# Reshaping a nanobody against a type 11 methyltransferase

The surface this nanobody covers is a patch of strands, flanking loops and parts of helices on a type 11 methyltransferase from Halobacteriales. It mixes hydrophobic side chains, charged residues and exposed backbone.

Target sequence: MPPADGARLRAGIDLADGSVRRGVDLGGGPGRGARAVGEVDWTVVDVADGMLRRARRRGLTAVTGDATRLPVREGTVDAVLVVDALHHMPDHETVLCEVARVLRPGGVVVLREFDPRTVRGRALVAAEAAVGFGSTFRTPDSLAGALERAGLSARVLDRGFGYTVAGVA

Starting nanobody: QVQLVESGGGLVQPGGSLRLSCAASGFTLINYHLYWVRQAPGKGPEWLSHMNGSRNLRKYTDSVKGRFTISRDNAKNTLYLQMNSLKPDDTAVYYCVARSPSDIPTKYWGQGTQVTVSS

Folding the sequences together gives this model.
Amino acid sequence: MPPADGARLRAGIDLADGSVRRGVDLGGGPGRGARAVGEVDWTVVDVADGMLRRARRRGLTAVTGDATRLPVREGTVDAVLVVDALHHMPDHETVLCEVARVLRPGGVVVLREFDPRTVRGRALVAAEAAVGFGSTFRTPDSLAGALERAGLSARVLDRGFGYTVAGVA
Amino acid sequence: QVQLVESGGGLVQPGGSLRLSCAASGFTLINYHLYWVRQAPGKGPEWLSHMNGSRNLRKYTDSVKGRFTISRDNAKNTLYLQMNSLKPDDTAVYYCVARSPSDIPTKYWGQGTQVTVSS
């Protein structure tokens, strides 16, 4: 998997209104998204204990959590990152509604995903199906639409095999 | 030309209520993302409430949830903030903000109205 583009993720974060001091790295594993974007107090939320231990060894706050029921109060988070993680989550609509719930007014979510309509994207879909992952990949426009349905203002920041979409609460 | 004008601020005792109004001209509020933002002395702006007009969704920051209510009257093209159970910490200049539906960075700000909560 290509590494996260810190500059693109930062460009998404900069769409937030007001200061971004507190954030959640959702499904962040060892904290790749959090490490790529500095100057924010990231909490990694993941279901996998091994990933949380890796994040903690890198000095990140890490909490076990279900993306469809985040252990975070409504309106308390400035930013959410979802980097290379959404396609592994069930019920994207519920996940994005939870993301929208925890974001304060003017807060931002930035998602990095893989476009299944590209040549490399079709190969990725096939590979994950072959190993039995229950992954659901979205195109950039489909993801932007899902963010709008969750009540966010969505913007596709770039396109390609790896793409970035932002949503502002 | 797009304009937002806030009114309804003033001096109120702790525990009191105020309703702020924000009259819009040059555009209709119904398709915009609408916000109330306050700035207390010596502090950065705090984004308090959001209303997604097309979805009729409302959101609040933790500090005001349960005490403040955002609403609008489409016929009057006016946004409101009902503020109940006011505390001295609510003392600030209050602004309404409208975000363009077609361009996230483009926002229109009112001039602000002062709210002072003091015995």

Numbering runs sequentially along each chain and follows no antibody scheme. All structures and outcomes here come from comparing computed predictions, and none is measured. Each step makes one or two swaps in the reference, meaning the best design so far.

## P105L

How is predicted binding affected by P105L? Positively. In the binder's CDR3, proline and leucine both only graze target L15 and R155. Binder I104 gains contact with target R155, while binder R55 leaves target R149. Removing proline's backbone constraint may let the loop settle better. The swap is kept.

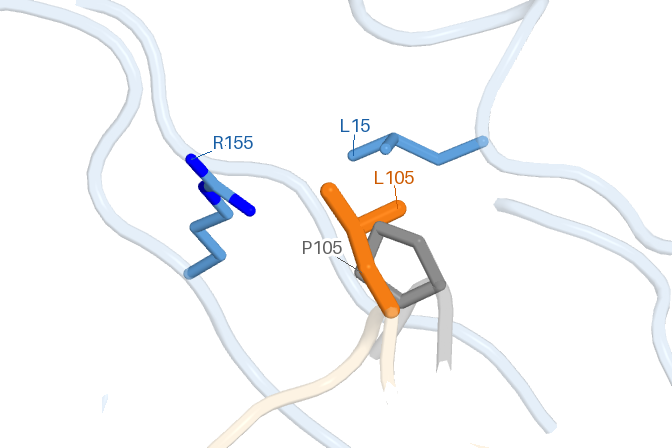
P105L, with the old side chain gray, the new one orange, and target L15 and R155 blue. Dashes in these pictures mark polar contacts in a single prediction; the text goes by what most predictions agree on, which may be fewer bonds.

## D103Y

Does D103Y do anything to binding at all? Yes, it is predicted to weaken it greatly. This CDR3 aspartate only brushes target R155, yet with tyrosine the nanobody cannot be placed reliably. So light a contact explains little, though lost charge or added bulk could matter. Aspartate stays.

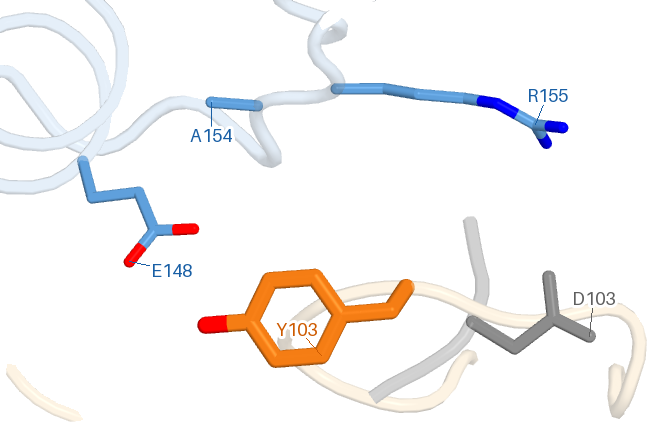
D103Y laid onto the earlier design's pose, with target E148, A154 and R155.

## K59I

Does K59I leave binding better or worse than the reference? Far worse, by prediction. The CDR2 lysine hydrogen-bonds to the backbone of target A100, R101 and L103 and rests against target L103, R104, P105 and A169. Isoleucine cannot form those bonds, but the variant's placement is too uncertain to establish the cause. The swap is dropped.

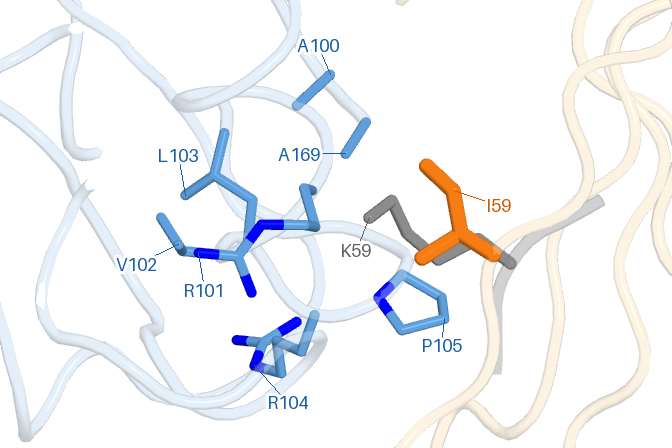
K59I among target A100, R101, L103, R104 and P105.

## L105F

Is L105F a stronger binder, a weaker one, or no change? A much weaker one, as modelled. The CDR3 leucine lightly touches target L15 and R155, and phenylalanine leaves no dependable bound arrangement. A rigid ring may be too bulky here, so leucine remains.

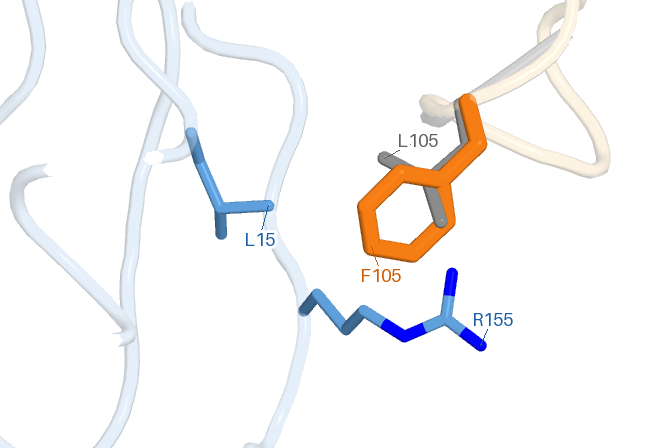
L105F beside target L15 and R155.

## N56G

How does N56G look for binding? Promising: predicted binding improves. Neither residue at this CDR2 position holds a lasting target contact. Elsewhere, binder K65 trades its salt bridge with target E74 for a hydrogen bond to that residue's backbone. Glycine may help indirectly by easing the loop's turn, and it joins the reference.

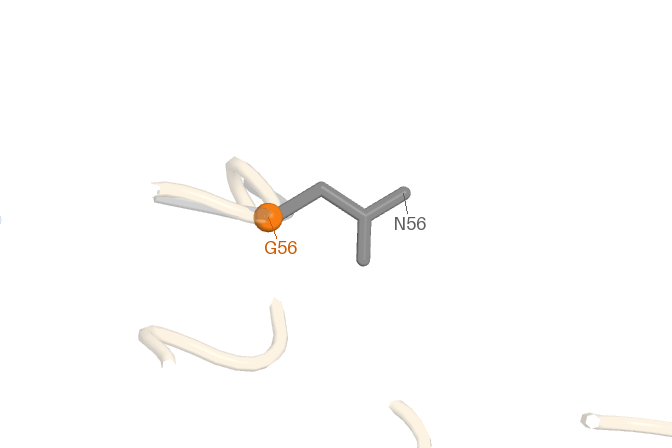
N56G, with no target residue close enough to draw.

## H50Y

What does H50Y do to predicted binding? It harms it badly. Both CDR2 rings lie against target P105 and A169, and tyrosine adds a hydrogen bond to the backbone of target G151. Binder L105 and K107 also gain packing against target L15 and D17, respectively. These gains do not explain the loss, and histidine stays.

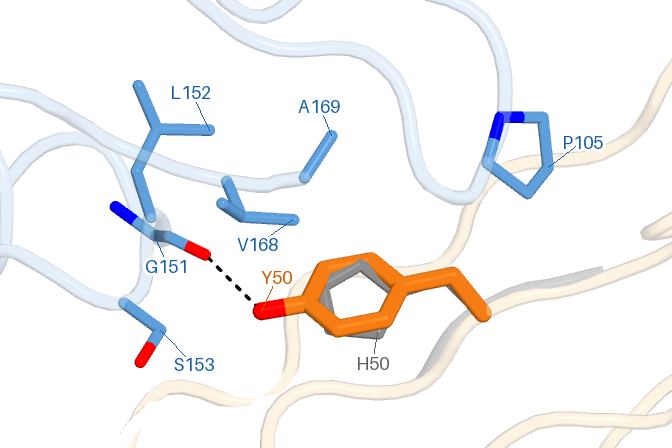
H50Y with target P105, G151 and A169.

## H33N

Does H33N make any difference? Yes, it strengthens computed binding. In CDR1, histidine leans on target L152 and S153, whereas asparagine hydrogen-bonds to S153. CDR3 gains too: binder R99 meets target S153, the backbone of binder S100 bonds to it, and binder P101 pairs backbones with target A154. The smaller side chain may let CDR3 approach this strand. The swap is carried forward.

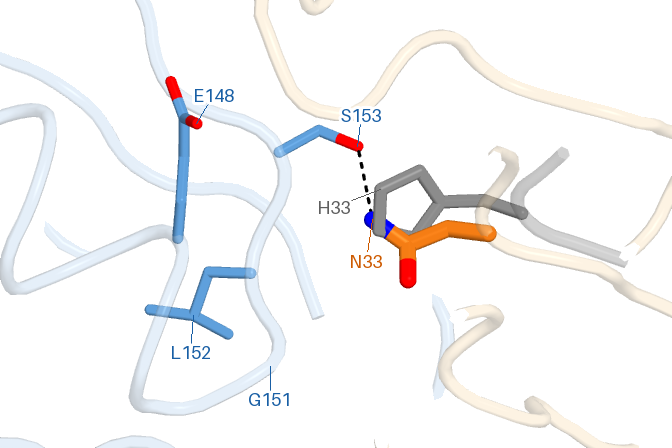
H33N near target E148, G151, L152 and S153.

## S100D

Is binding better or worse with S100D? Much worse, in the prediction. The CDR3 serine's backbone bond to target S153 disappears, and aspartate finds no steady partner. Among other shifts, binder R99 loses target S153 and binder K59 loses target R104. The new charge may disturb the loop's seating. Serine is retained.

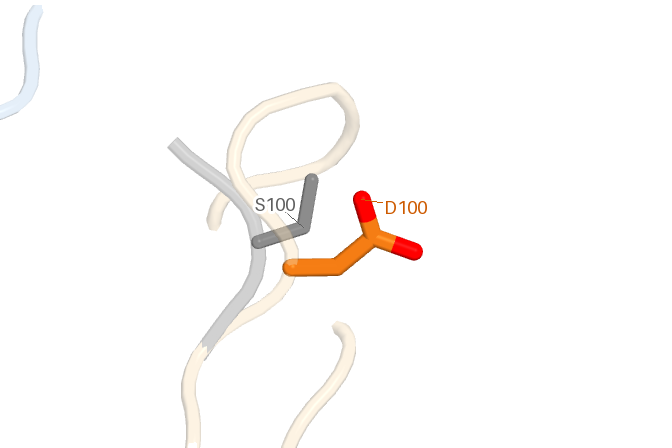
S100D, with the old binder laid onto the new pose and no target residue near enough to draw.

## I30S+N52S

Where does I30S+N52S belong: stronger, weaker or unchanged? Stronger, as predicted. Binder position 30, in CDR1, has no stable target contact before or after. In CDR2, S52 still touches target G151 but lacks asparagine's hydrogen bond to its backbone. The contacts do not explain the gain, and neither swap can be credited alone. Both enter the reference.

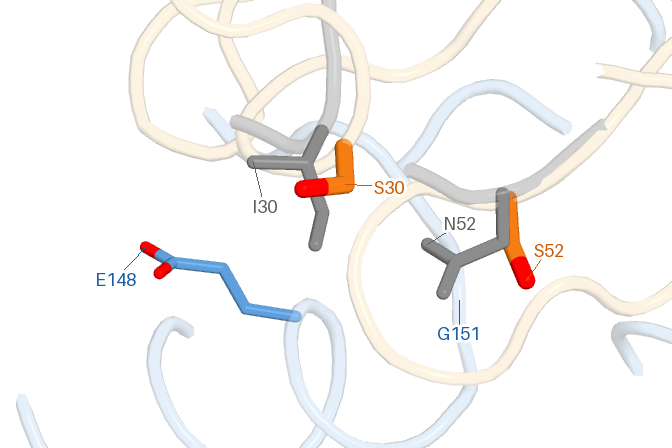
I30S+N52S with target E148 and G151.

## P101R+I104F

What is the outlook for P101R+I104F? Poor: modelled binding deteriorates sharply. In CDR3, P101 pairs backbones with target A154, while I104 nestles among target L15, S153, A154, R155, A166, G167 and V168. The variant has no trustworthy placement. Either larger side chain could upset this close fit, and both are discarded.

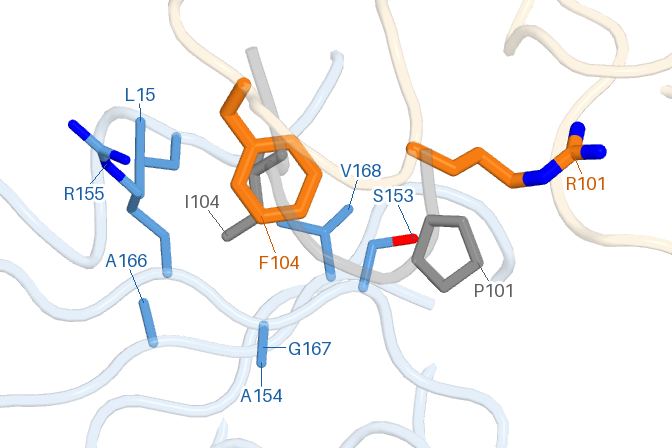
P101R+I104F with target L15, S153 to R155, and A166 to V168.

## S100A

How is binding affected by S100A? It isn't, really, as far as the prediction goes. Alanine preserves this CDR3 position's backbone hydrogen bond to target S153. The hydroxyl thus seems dispensable, and aspartate's earlier trouble probably lies in its charge or size. The reference keeps serine.

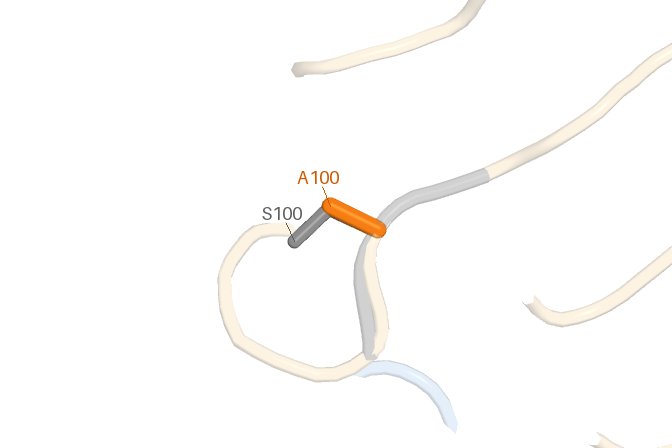
S100A, with no target residue within drawing distance.

## S52D+D103S

Does S52D+D103S change binding at all? Yes, it is expected to weaken it severely. Binder S52 in CDR2 sits against target G151, and D103 in CDR3 now pairs backbones with target A154 and forms a salt bridge with target R155. The variant's position is uncertain. Losing that bridge may hurt, but so may the new charge at position 52. Neither swap is kept.

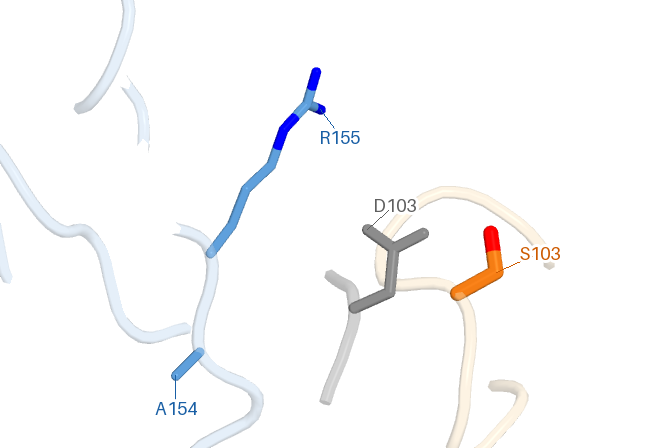
D103S beside target A154 and R155.

## K59V

Does K59V bind better or worse than the reference? Neither; predicted binding is about equal. Valine gives up the CDR2 lysine's hydrogen bonds and retains only contact with target P105. New hydrogen bonds from binder Y60 and K65 to target E74 may compensate. Lysine's bonds therefore seem replaceable, and their loss alone hardly explains K59I, although that swap sits in an earlier reference. Lysine stays.

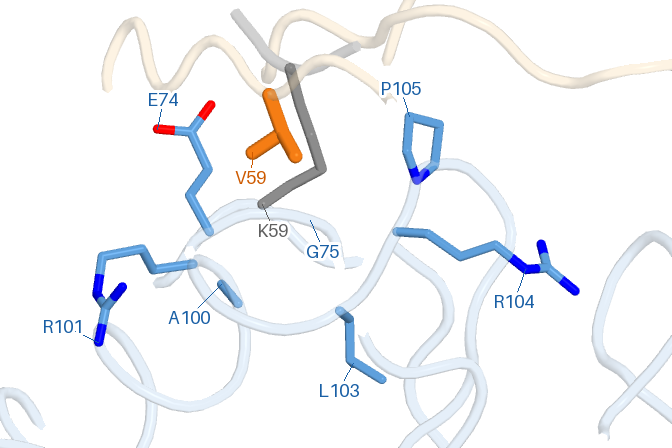
K59V with target E74, A100, R101, L103 and P105.

## D103R+I104P

Stronger, weaker or unchanged: which describes D103R+I104P? Far weaker, by prediction, with no reliable bound pose. Arginine puts a positive charge where binder D103 pairs with target R155, and proline replaces the broadly packed I104. Repulsion, lost packing or a distorted CDR3 could each contribute, but this step cannot separate them. The reference stands.

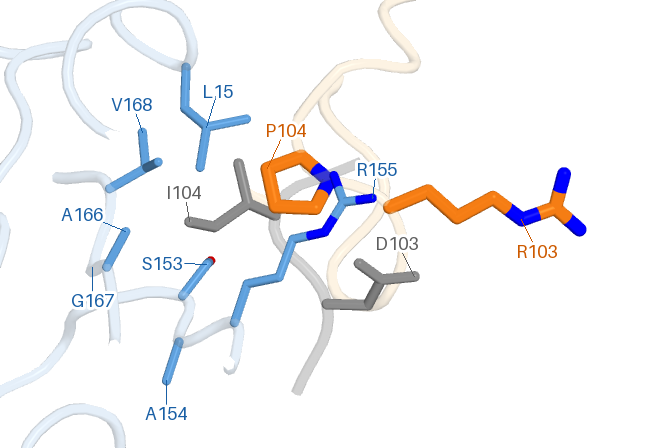
D103R+I104P with target L15, A154, R155 and V168.

## Y35F

How does Y35F look for binding? Poor, with a large predicted decline. The CDR1 tyrosine touches target A169 and hydrogen-bonds to its backbone. Phenylalanine lacks only the hydroxyl, yet the nanobody no longer docks convincingly, which suggests that the bond is an anchor. Tyrosine remains.

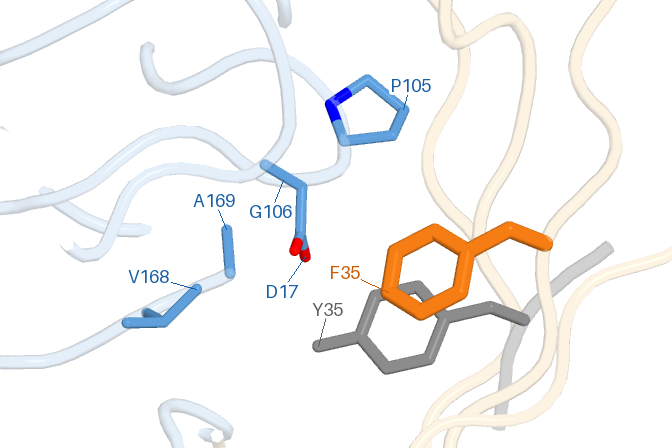
Y35F near target D17, P105 and A169.

## I104F

How does I104F alone affect predicted binding? Very negatively. Phenylalanine still reaches target L15, S153, R155 and V168, but loses the CDR3 isoleucine's contacts with target A154, A166 and G167. Binder S52 and R99 also lose packing. The ring probably fits these strands less snugly, which could suffice to explain P101R+I104F while leaving P101R's own effect unknown. Isoleucine stays.

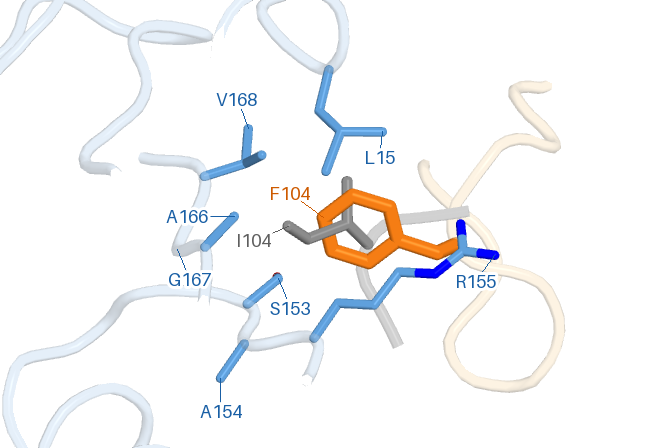
I104F among target L15, S153 to R155, and A166 to V168.

## The resulting design

The best design carries I30S+H33N+N52S+N56G+P105L. It is predicted to bind far better than the starting nanobody, with a confidently modelled interface.

Final sequence: QVQLVESGGGLVQPGGSLRLSCAASGFTLSNYNLYWVRQAPGKGPEWLSHMSGSRGLRKYTDSVKGRFTISRDNAKNTLYLQMNSLKPDDTAVYYCVARSPSDILTKYWGQGTQVTVSS

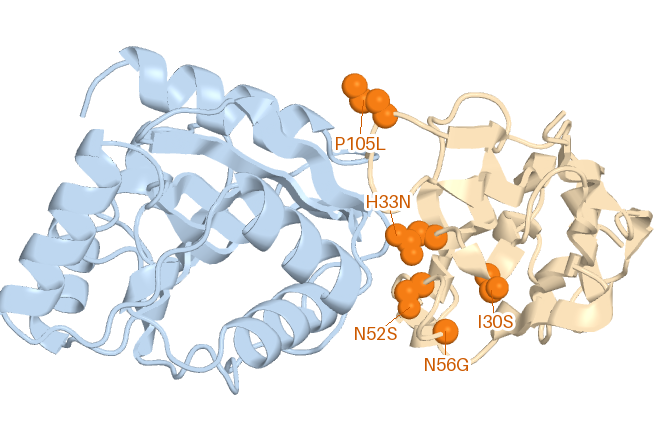
The whole final complex, with the target pale blue, the binder pale orange, and side chains that differ from the start as orange spheres.

## What does this target want from a binder?

The predictions favor a CDR3 lying closely along the target strand from S153 to R155. Binder positions 100, 101 and 103 hydrogen-bond to it through their backbones. Position 100 suits a small neutral residue, 103 an aspartate facing target R155, 104 an isoleucine packed across the strands, and 105 a leucine.

Elsewhere on the binder, they favor asparagine at 33 for target S153, tyrosine's hydroxyl at 35 for target A169, and histidine at 50. Glycine at 56 and the serine pair at 30 and 52 help for less clear reasons, while 59 accepts lysine or valine. Salt bridges link binder R99 and K107 to target D17, and binder D62 to target R73, though no swap tests them.

The predictions disfavor the aromatic swaps tried at binder positions 103 to 105, tyrosine at 50, phenylalanine at 35, aspartate at 100 and isoleucine at 59. On this surface, close fit appears to matter more than added bulk or extra contacts.